# Tuning a minibinder against a glutamate–tRNA ligase family protein

An arginine flanked by two leucines marks a β-strand at this site, with leucine-rich helices nearby. The target is a glutamate–tRNA ligase family protein from Nitrobacteraceae, possibly just one domain of it.

Target: DGLFAAGVPYALRLDMAAAIALAGELSWQELGKGPDGETGTIAARPEAWGDVIIARKETPTSYHLSVVIDDALQGITEVVRGADLFWSTSVHRLLQHLLGLPAPVYRHHALLRDAEGRKLSKSTGSTGL

Starting binder, 63 residues: EPYNYIPYILNPNGKYSVELRLRDELFYLFIVEEDGKYYLRFIRVSEDGEISISEILLKPEPD

Predicted structure:
């Protein structure tokens, strides 16, 4: 429609309610710990994230979609990253399910902080077969 | 012609294309507008040629 007319910027967001209705209940396997010690089978809570951005006309920054696609294309079976990303896994699981992509296991690790509370650690991932 | 395909391919890090390969399957990932609604459309082509189509509903907004 008019949003795709020349020169008009736009964003396209996931309709989270529709997505959840299609997907039903989802979970992931956590080998590390979330911020409150969460581990094992974690119930995904994608509804807390709302209608996340999937694409923009002039800014190709769709973190959630690109992470999901990149992990699948690289054959990643275990994701290692900082616990600040723990709950974002809810969105990633939803997208993996809806797109029929494999779900990795996750290992979130505690963030080291200095006396001023600044983060001292970085996330890493691993590739599997 | 009832539909307009949006020419934009998802390209958040330059990785999305019209054609992607995953485990001997091809899939196509793109955005379409049909009857005033916007979808992320995902088409999978299996190695024996079987085709499946799925969609995720999107909400457009001015950025």
């Amino acid at each position: 429609d008019g949003l795709f007319a020349a020169g008009v910027p736009y964003a396209l967001r996931l309709d989270m309610a529709a997505a959840i209705a299609l997907a039903g209940e989802l979970s992931w396997q956590e080998l590390g710990k979330g911020p409150d010690g969460e581990t094992g089978t974690i119930a995904a809570r994608p509804e807390a994230w709302g209608d996340v951005i999937i694409a923009r006309k002039e800014t190709p920054t769709s973190y959630h979609l690109s992470v999901v696609i990149d992990d699948a294309l690289q054959g990643i079976t275990e994701v290692v990253r900082g616990a600040d990303l723990f709950w974002s896994t809810s969105v990633h699981r939803l997208l993996q399910h809806l797109l029929g992509l494999p779900a990795p296991v996750y290992r979130h690790h505690a963030l080291l902080r200095d006396a001023e509370g600044r983060k001292l650690s970085k996330s890493t991932g691993s590739t599997g077969l | 012609e009832p539909y307009n395909y949006i020419p934009y391919i998802l390209n958040p890090n330059g990785k999305y294309s019209v054609e992607l390969r995953l485990r001997d399957e091809l899939f196509y990932l793109f955005i379409v507008e049909e009857d005033g609604k916007y979808y992320l459309r995902f088409i999978r082509v299996s190695e024996d040629g079987e085709i499946s189509i799925s969609e995720i509903l999107l909400k457009p907004e001015p950025d």

Every structure and outcome here comes from computational prediction of the interface, not from measurement. Each mutant is built on the best design so far, the template. Mutations are always in the binder, and the residues they touch belong to the target.

## Asn11Phe, Lys15His, Ile56Val, Lys59Val

Asn11 and Lys15 have no steady contact, Ile56 rests on target Leu14, Leu98 and Leu99, and Lys59 salt-bridges Asp51. The predicted result is no net effect. The binder shifts, and Val56 trades Leu99 for Ala19. Val59 loses the bridge but keeps its backbone hydrogen bond to Arg13, suggesting the charge is dispensable.

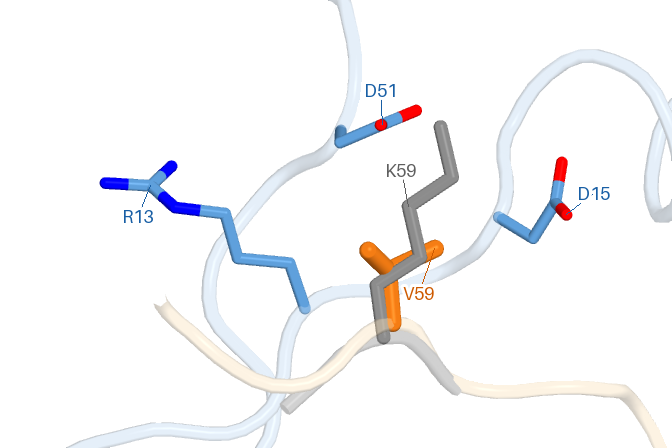
Lys59Val beside target Arg13, Asp15 and Asp51, with the old side chain gray, the new one orange and the target blue. Each close-up shows one of several predicted models, with close polar atoms joined by dashes; the discussion ignores those that don't recur across predictions.

## Tyr8Val, Lys15Val, Leu57Trp, Lys59Gln

Tyr8 and Lys15 lack steady partners, while Leu57 and Lys59 pair with the target backbone at Asp15 and Arg13. Modelled engagement drops. No reliable docking emerges, so the cause is unclear.

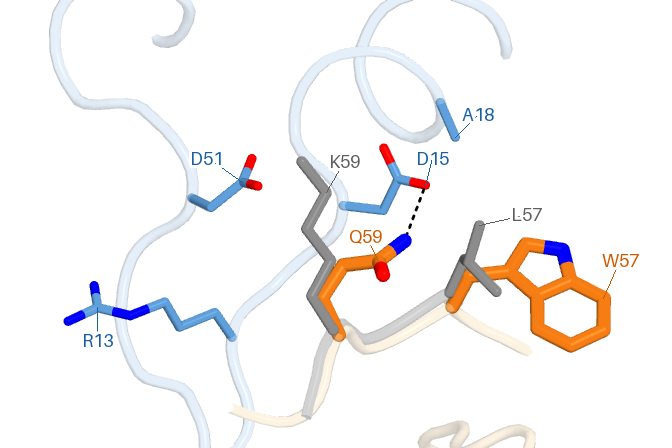
Lys59Gln and Leu57Trp with target Arg13, Asp15 and Asp51.

## Leu57Tyr

Leu57 both packs against and hydrogen-bonds to target Asp15. Tyrosine is likely a wash. The packing goes, but the backbone bond stays and probably matters more.

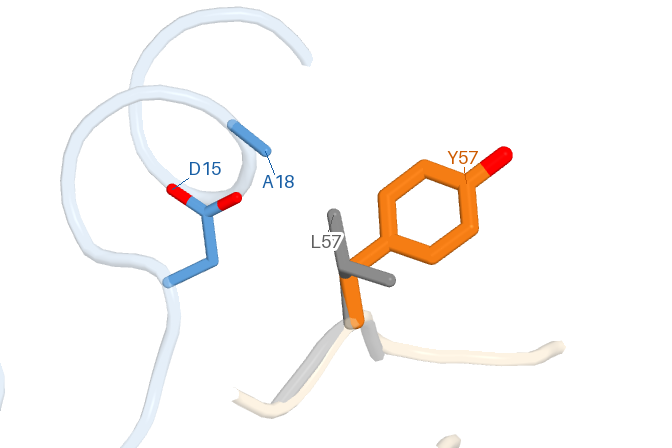
Leu57Tyr near target Asp15 and Ala18.

## Leu10Phe, Leu29Tyr, Ile56Val, Glu61Val

Leu10 grazes target Leu65, Leu29 meets Ile69, Ile56 sits among leucines, and Glu61 salt-bridges Arg13. Predicted binding is impaired. The binder moves, Phe10 and Tyr29 find no steady partner, and Val61 only packs on Arg13. Binder Leu40 and Arg44 also lose contacts. Blame cannot be pinned on one mutation.

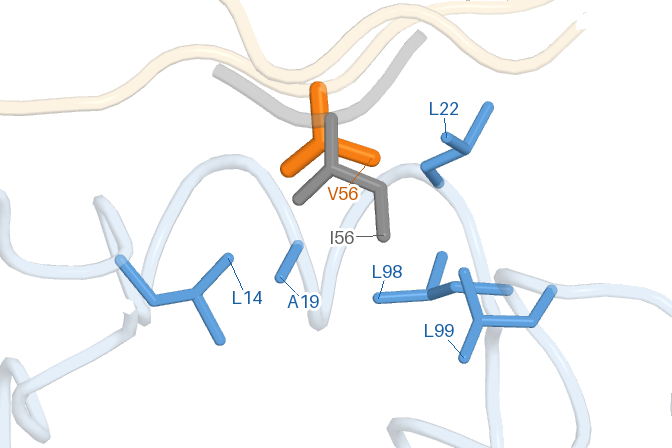
Ile56Val among target Leu14, Ala19, Leu98 and Leu99.

## Arg21Trp

Arg21 only brushes target Leu73. Computed engagement is comparable to the template's. Despite a shift in pose, tryptophan also just skims Leu73, so its bulk apparently goes unused.

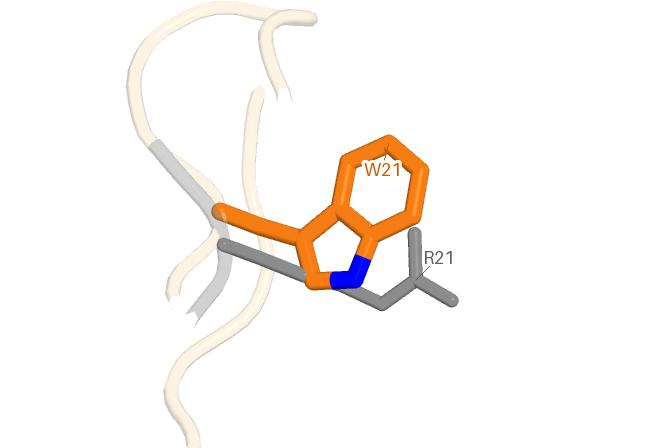
Arg21Trp, with no target residue close enough to draw.

## Leu29Asp

Leu29 lies against target Ile69. Aspartate is likely a setback. It hardly reaches Ile69, and binder Leu57 loses its hold on Asp15 as the pose changes. A short, charged side chain probably suits this greasy helix poorly.

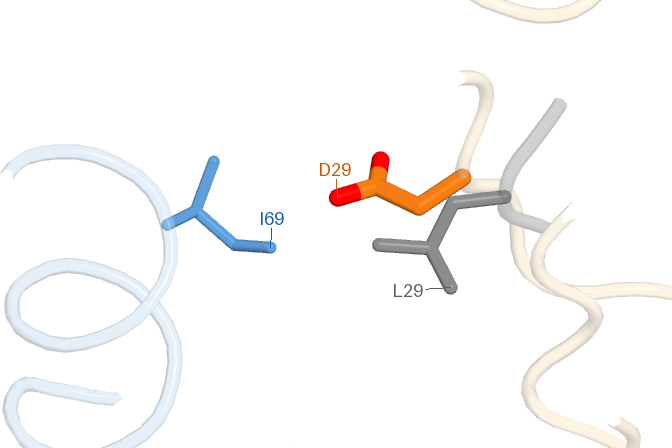
Leu29Asp beside target Ile69.

## Glu33Asp

Glu33 grazes target Asp1. What follows for predicted binding is no net change. The pose shifts and Asp33 has no steady contact, but there was seemingly little to lose.

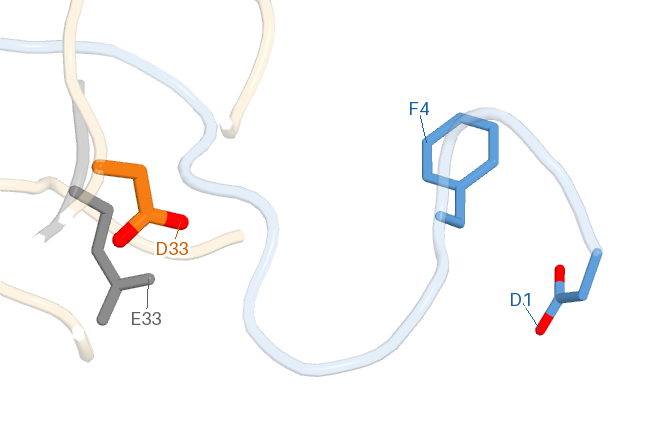
Glu33Asp near target Asp1 and Phe4.

## Asn11Ile, Tyr38Ile, Phe42Gln, Leu58Ser

Asn11 has no steady partner. Tyr38 covers target Phe4 and Leu12, Phe42 meets Leu99, and Leu58 nestles against Leu12, Arg13 and Ile54. Modelled engagement falls sharply, with no credible placement of the binder. Removing so much nonpolar surface at once is a plausible cause.

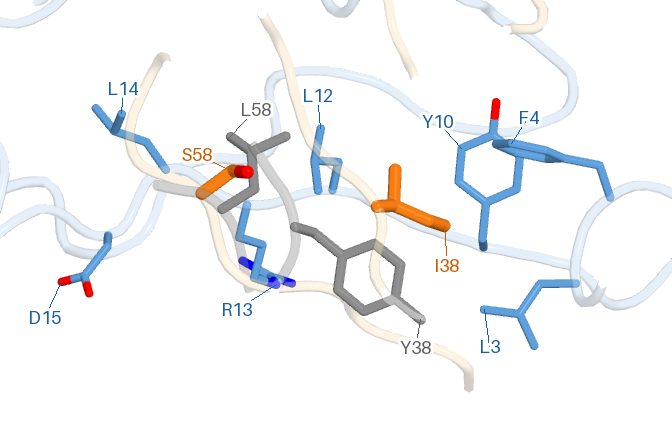
Tyr38Ile and Leu58Ser with target Phe4, Leu12, Arg13 and Leu14.

## Tyr38Ile

Here the residue covering target Phe4 and Leu12 changes alone. This is likely a wash. Ile38 keeps Leu12, and binder Glu33 gains a hydrogen bond to the Leu3 backbone in a shifted pose. This mutation alone therefore doesn't explain the previous mutant.

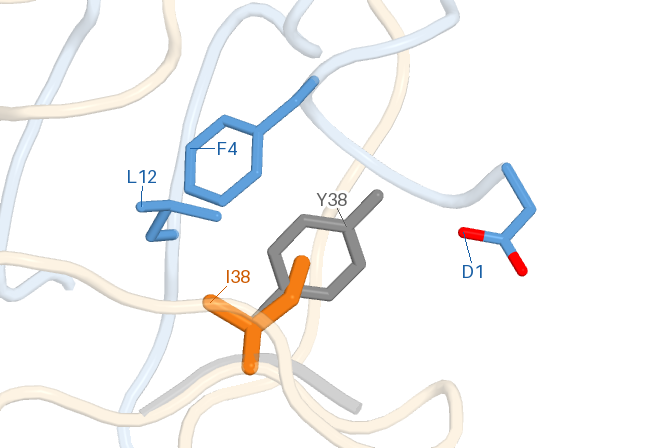
Tyr38Ile near target Phe4 and Leu12.

## Phe42Arg

Phe42 rests on target Leu99. With arginine, predicted binding is enhanced, and this becomes the template. Arg42 still packs on Leu99 and also hydrogen-bonds to its backbone. Arginine's long stem and polar tip plausibly suit a helix end, where carbonyls are exposed. The pose also adjusts, bringing binder Leu29 onto Leu99 and Leu58 onto Leu14.

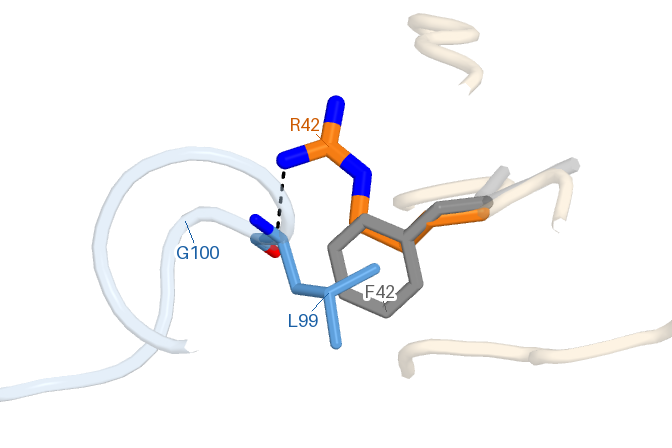
Phe42Arg beside target Leu99 and Gly100.

## Ser17Leu, Leu22Val, Pro60Lys, Glu61Val

Ser17 has no steady contact, Leu22 skims target Ala72 and Pro102, Pro60 sits on Pro9, and Glu61 salt-bridges Arg13. Computed engagement improves, and all four mutations are carried forward.

In a shifted pose, Leu17 reaches target Pro60 and Thr61, Val22 settles on Pro102, and Lys60 lies across Phe4, Tyr10 and Leu12. Val61 packs on Arg13 without the bridge. Broader packing may explain the gain, though no single mutation can claim it.

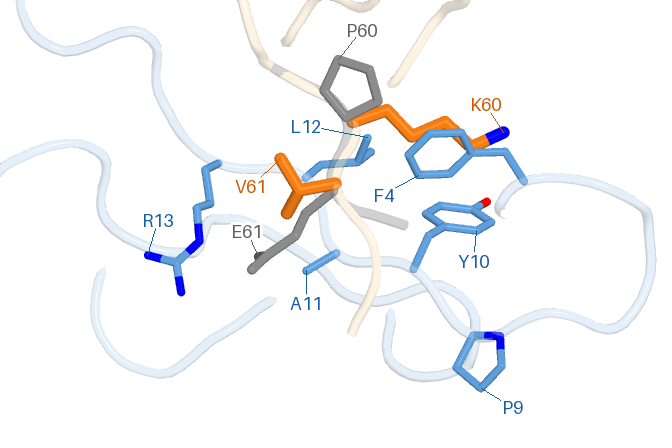
Glu61Val and Pro60Lys along target Phe4, Tyr10, Leu12 and Arg13.

## Val18Arg

Val18 touches target Ile69 and Leu73. Arginine is likely neutral. It gains a salt bridge to Asp70 but gives up Leu73, while binder Leu29 leaves Leu99, so the changes may cancel.

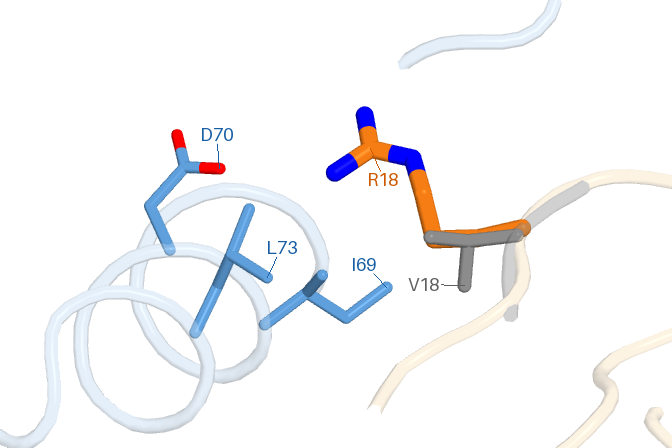
Val18Arg with target Ile69, Asp70 and Leu73.

## Val61Glu

Val61 packs on target Ala11 and Arg13. Restoring glutamate has no net effect on predicted binding. The salt bridge returns in place of packing, and the backbone bond to Ala11 persists. Valine here probably wasn't what improved the earlier four-mutation design.

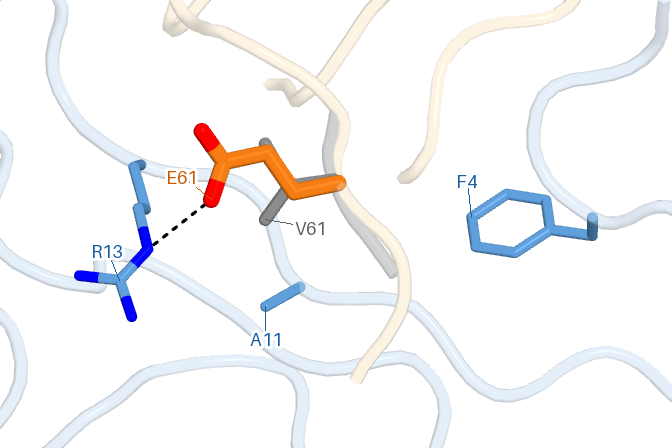
Val61Glu near target Ala11 and Arg13.

## Leu20Phe

Leu20 contacts target Leu73. Modelled engagement rises with phenylalanine, making this the new template. The ring spans Ile69, Leu73 and Leu101, probably filling that hydrophobic patch more completely. Binder Val18 loses its contacts there, while Lys15 gains a hydrogen bond to the backbone of target Lys57.

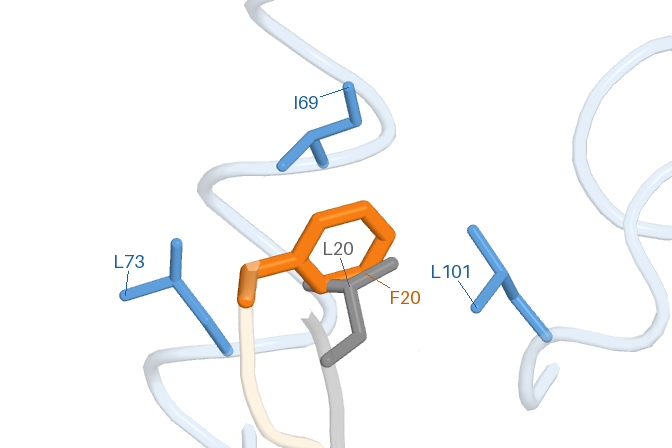
Leu20Phe among target Ile69, Leu73 and Leu101.

## Val22Ile, Arg23Leu, Pro62Trp, Asp63Val

Val22 packs on target Ala72 and Pro102, Arg23 and Pro62 make only glancing contacts, and Asp63 salt-bridges Arg56. The set is likely a major setback. Trp62 finds Val8 and Tyr10, but Val63 drops the bridge, Ile22 leaves Ala72, and Leu23 has no steady partner. Binder Phe20 and Phe27 also lose packing, so the damage may be shared.

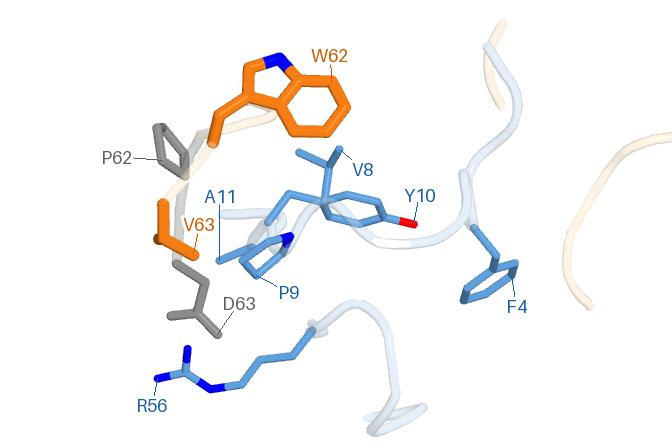
Asp63Val and Pro62Trp near target Val8, Pro9, Tyr10 and Arg56.

## Leu58Glu

Leu58 is surrounded by target Leu12, Arg13, Leu14 and Ile54. Glutamate severely impairs predicted binding, and no dependable pose remains. Burying a charge in this largely nonpolar spot is probably costly. Together with the serine mutant, this suggests the position needs a hydrophobe.

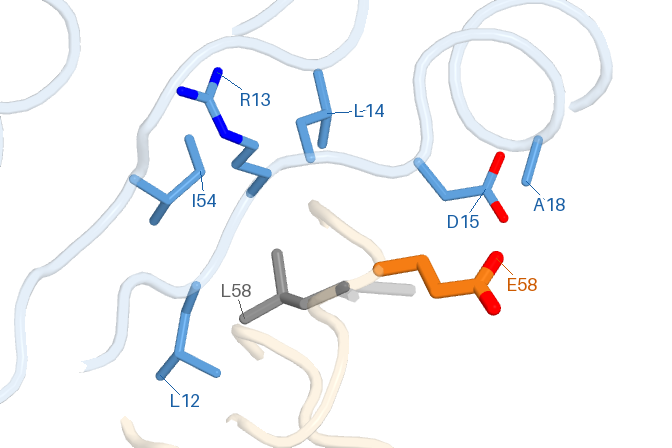
Leu58Glu overlaid on the template's pose, with target Leu12, Arg13, Leu14 and Ile54.

## Arg21Trp, Leu57Arg, Lys60Ile, Val61Met

Arg21 brushes target Leu73, Leu57 meets Asp15 and Ala18, Lys60 covers Tyr10 and Leu12, and Val61 meets Ala11 and Arg13. Computed engagement stays about level. Ile60 adds Leu3 and Phe4, while Arg57 and Met61 shed packing. The backbone bonds at 57 and 61 survive, which may explain the tolerance.

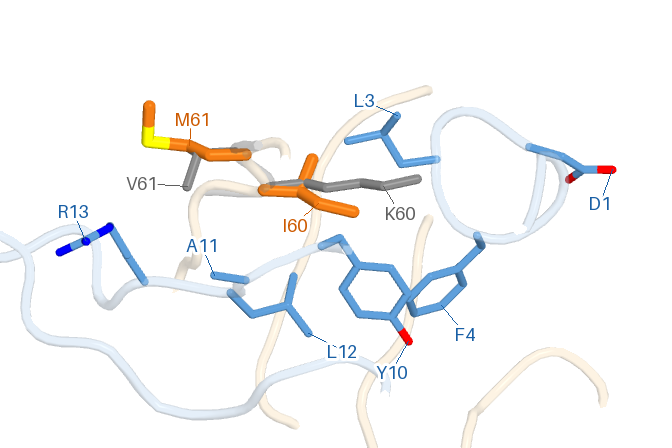
Lys60Ile and Val61Met with target Leu3, Phe4, Tyr10, Ala11 and Leu12.

## Phe27Asn, Leu57Phe, Lys59Ile, Lys60Arg

Phe27 rests on target Leu101, Leu57 on Asp15 and Ala18, and Lys60 on Tyr10 and Leu12, while Lys59 bridges to Asp51. This mutant is likely a large step back. Phe57 keeps its contacts and Arg60 adds Phe4, but Asn27 leaves Leu101, binder Phe20 leaves Leu73, and Ile59 loses the bridge. That bridge seemed dispensable earlier, so the lost hydrophobic packing is the stronger suspect, though it isn't isolated.

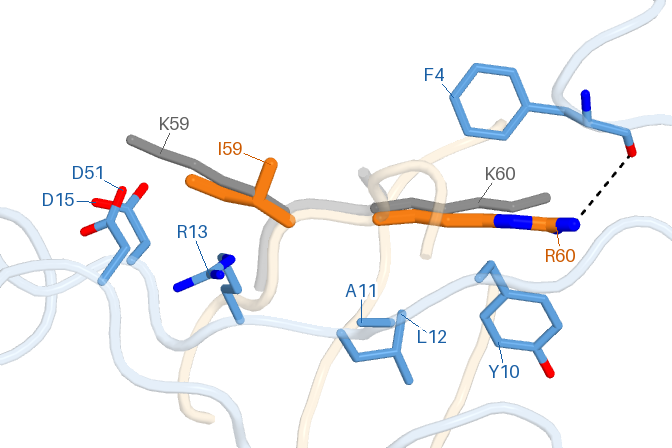
Lys59Ile and Lys60Arg with target Phe4, Tyr10, Arg13 and Asp51.

## What this target wants

The best design carries Ser17Leu, Leu20Phe, Leu22Val, Phe42Arg, Pro60Lys and Glu61Val. It is predicted to bind far better than the start, with a confidently modelled interface.

Final binder: EPYNYIPYILNPNGKYLVEFRVRDELFYLFIVEEDGKYYLRRIRVSEDGEISISEILLKKVPD

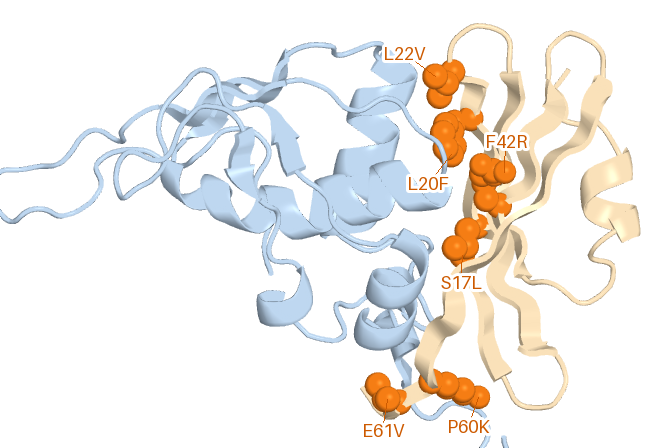
The final complex, with the target pale blue, the binder pale orange and the side chains that differ from the start as orange spheres.

The predictions favor a binder that pairs backbone to backbone with the target, using positions 57, 59, 61 and 63 against Asp15, Arg13, Ala11 and Pro9. Side chains at 57, 59 and 61 have some freedom, but 58 should stay hydrophobic, as leucine is.

Against the target's helices, they favor phenylalanine at 20, leucine at 29, and an arginine at 42 that reaches the Leu99 backbone. Phe27 and Asp63 are worth keeping, although the evidence comes only from combined mutations.

Avoid acidic residues at 29 and 58. Expect little from extra bulk at 21, or from trading packing for a salt bridge at 18 or 61.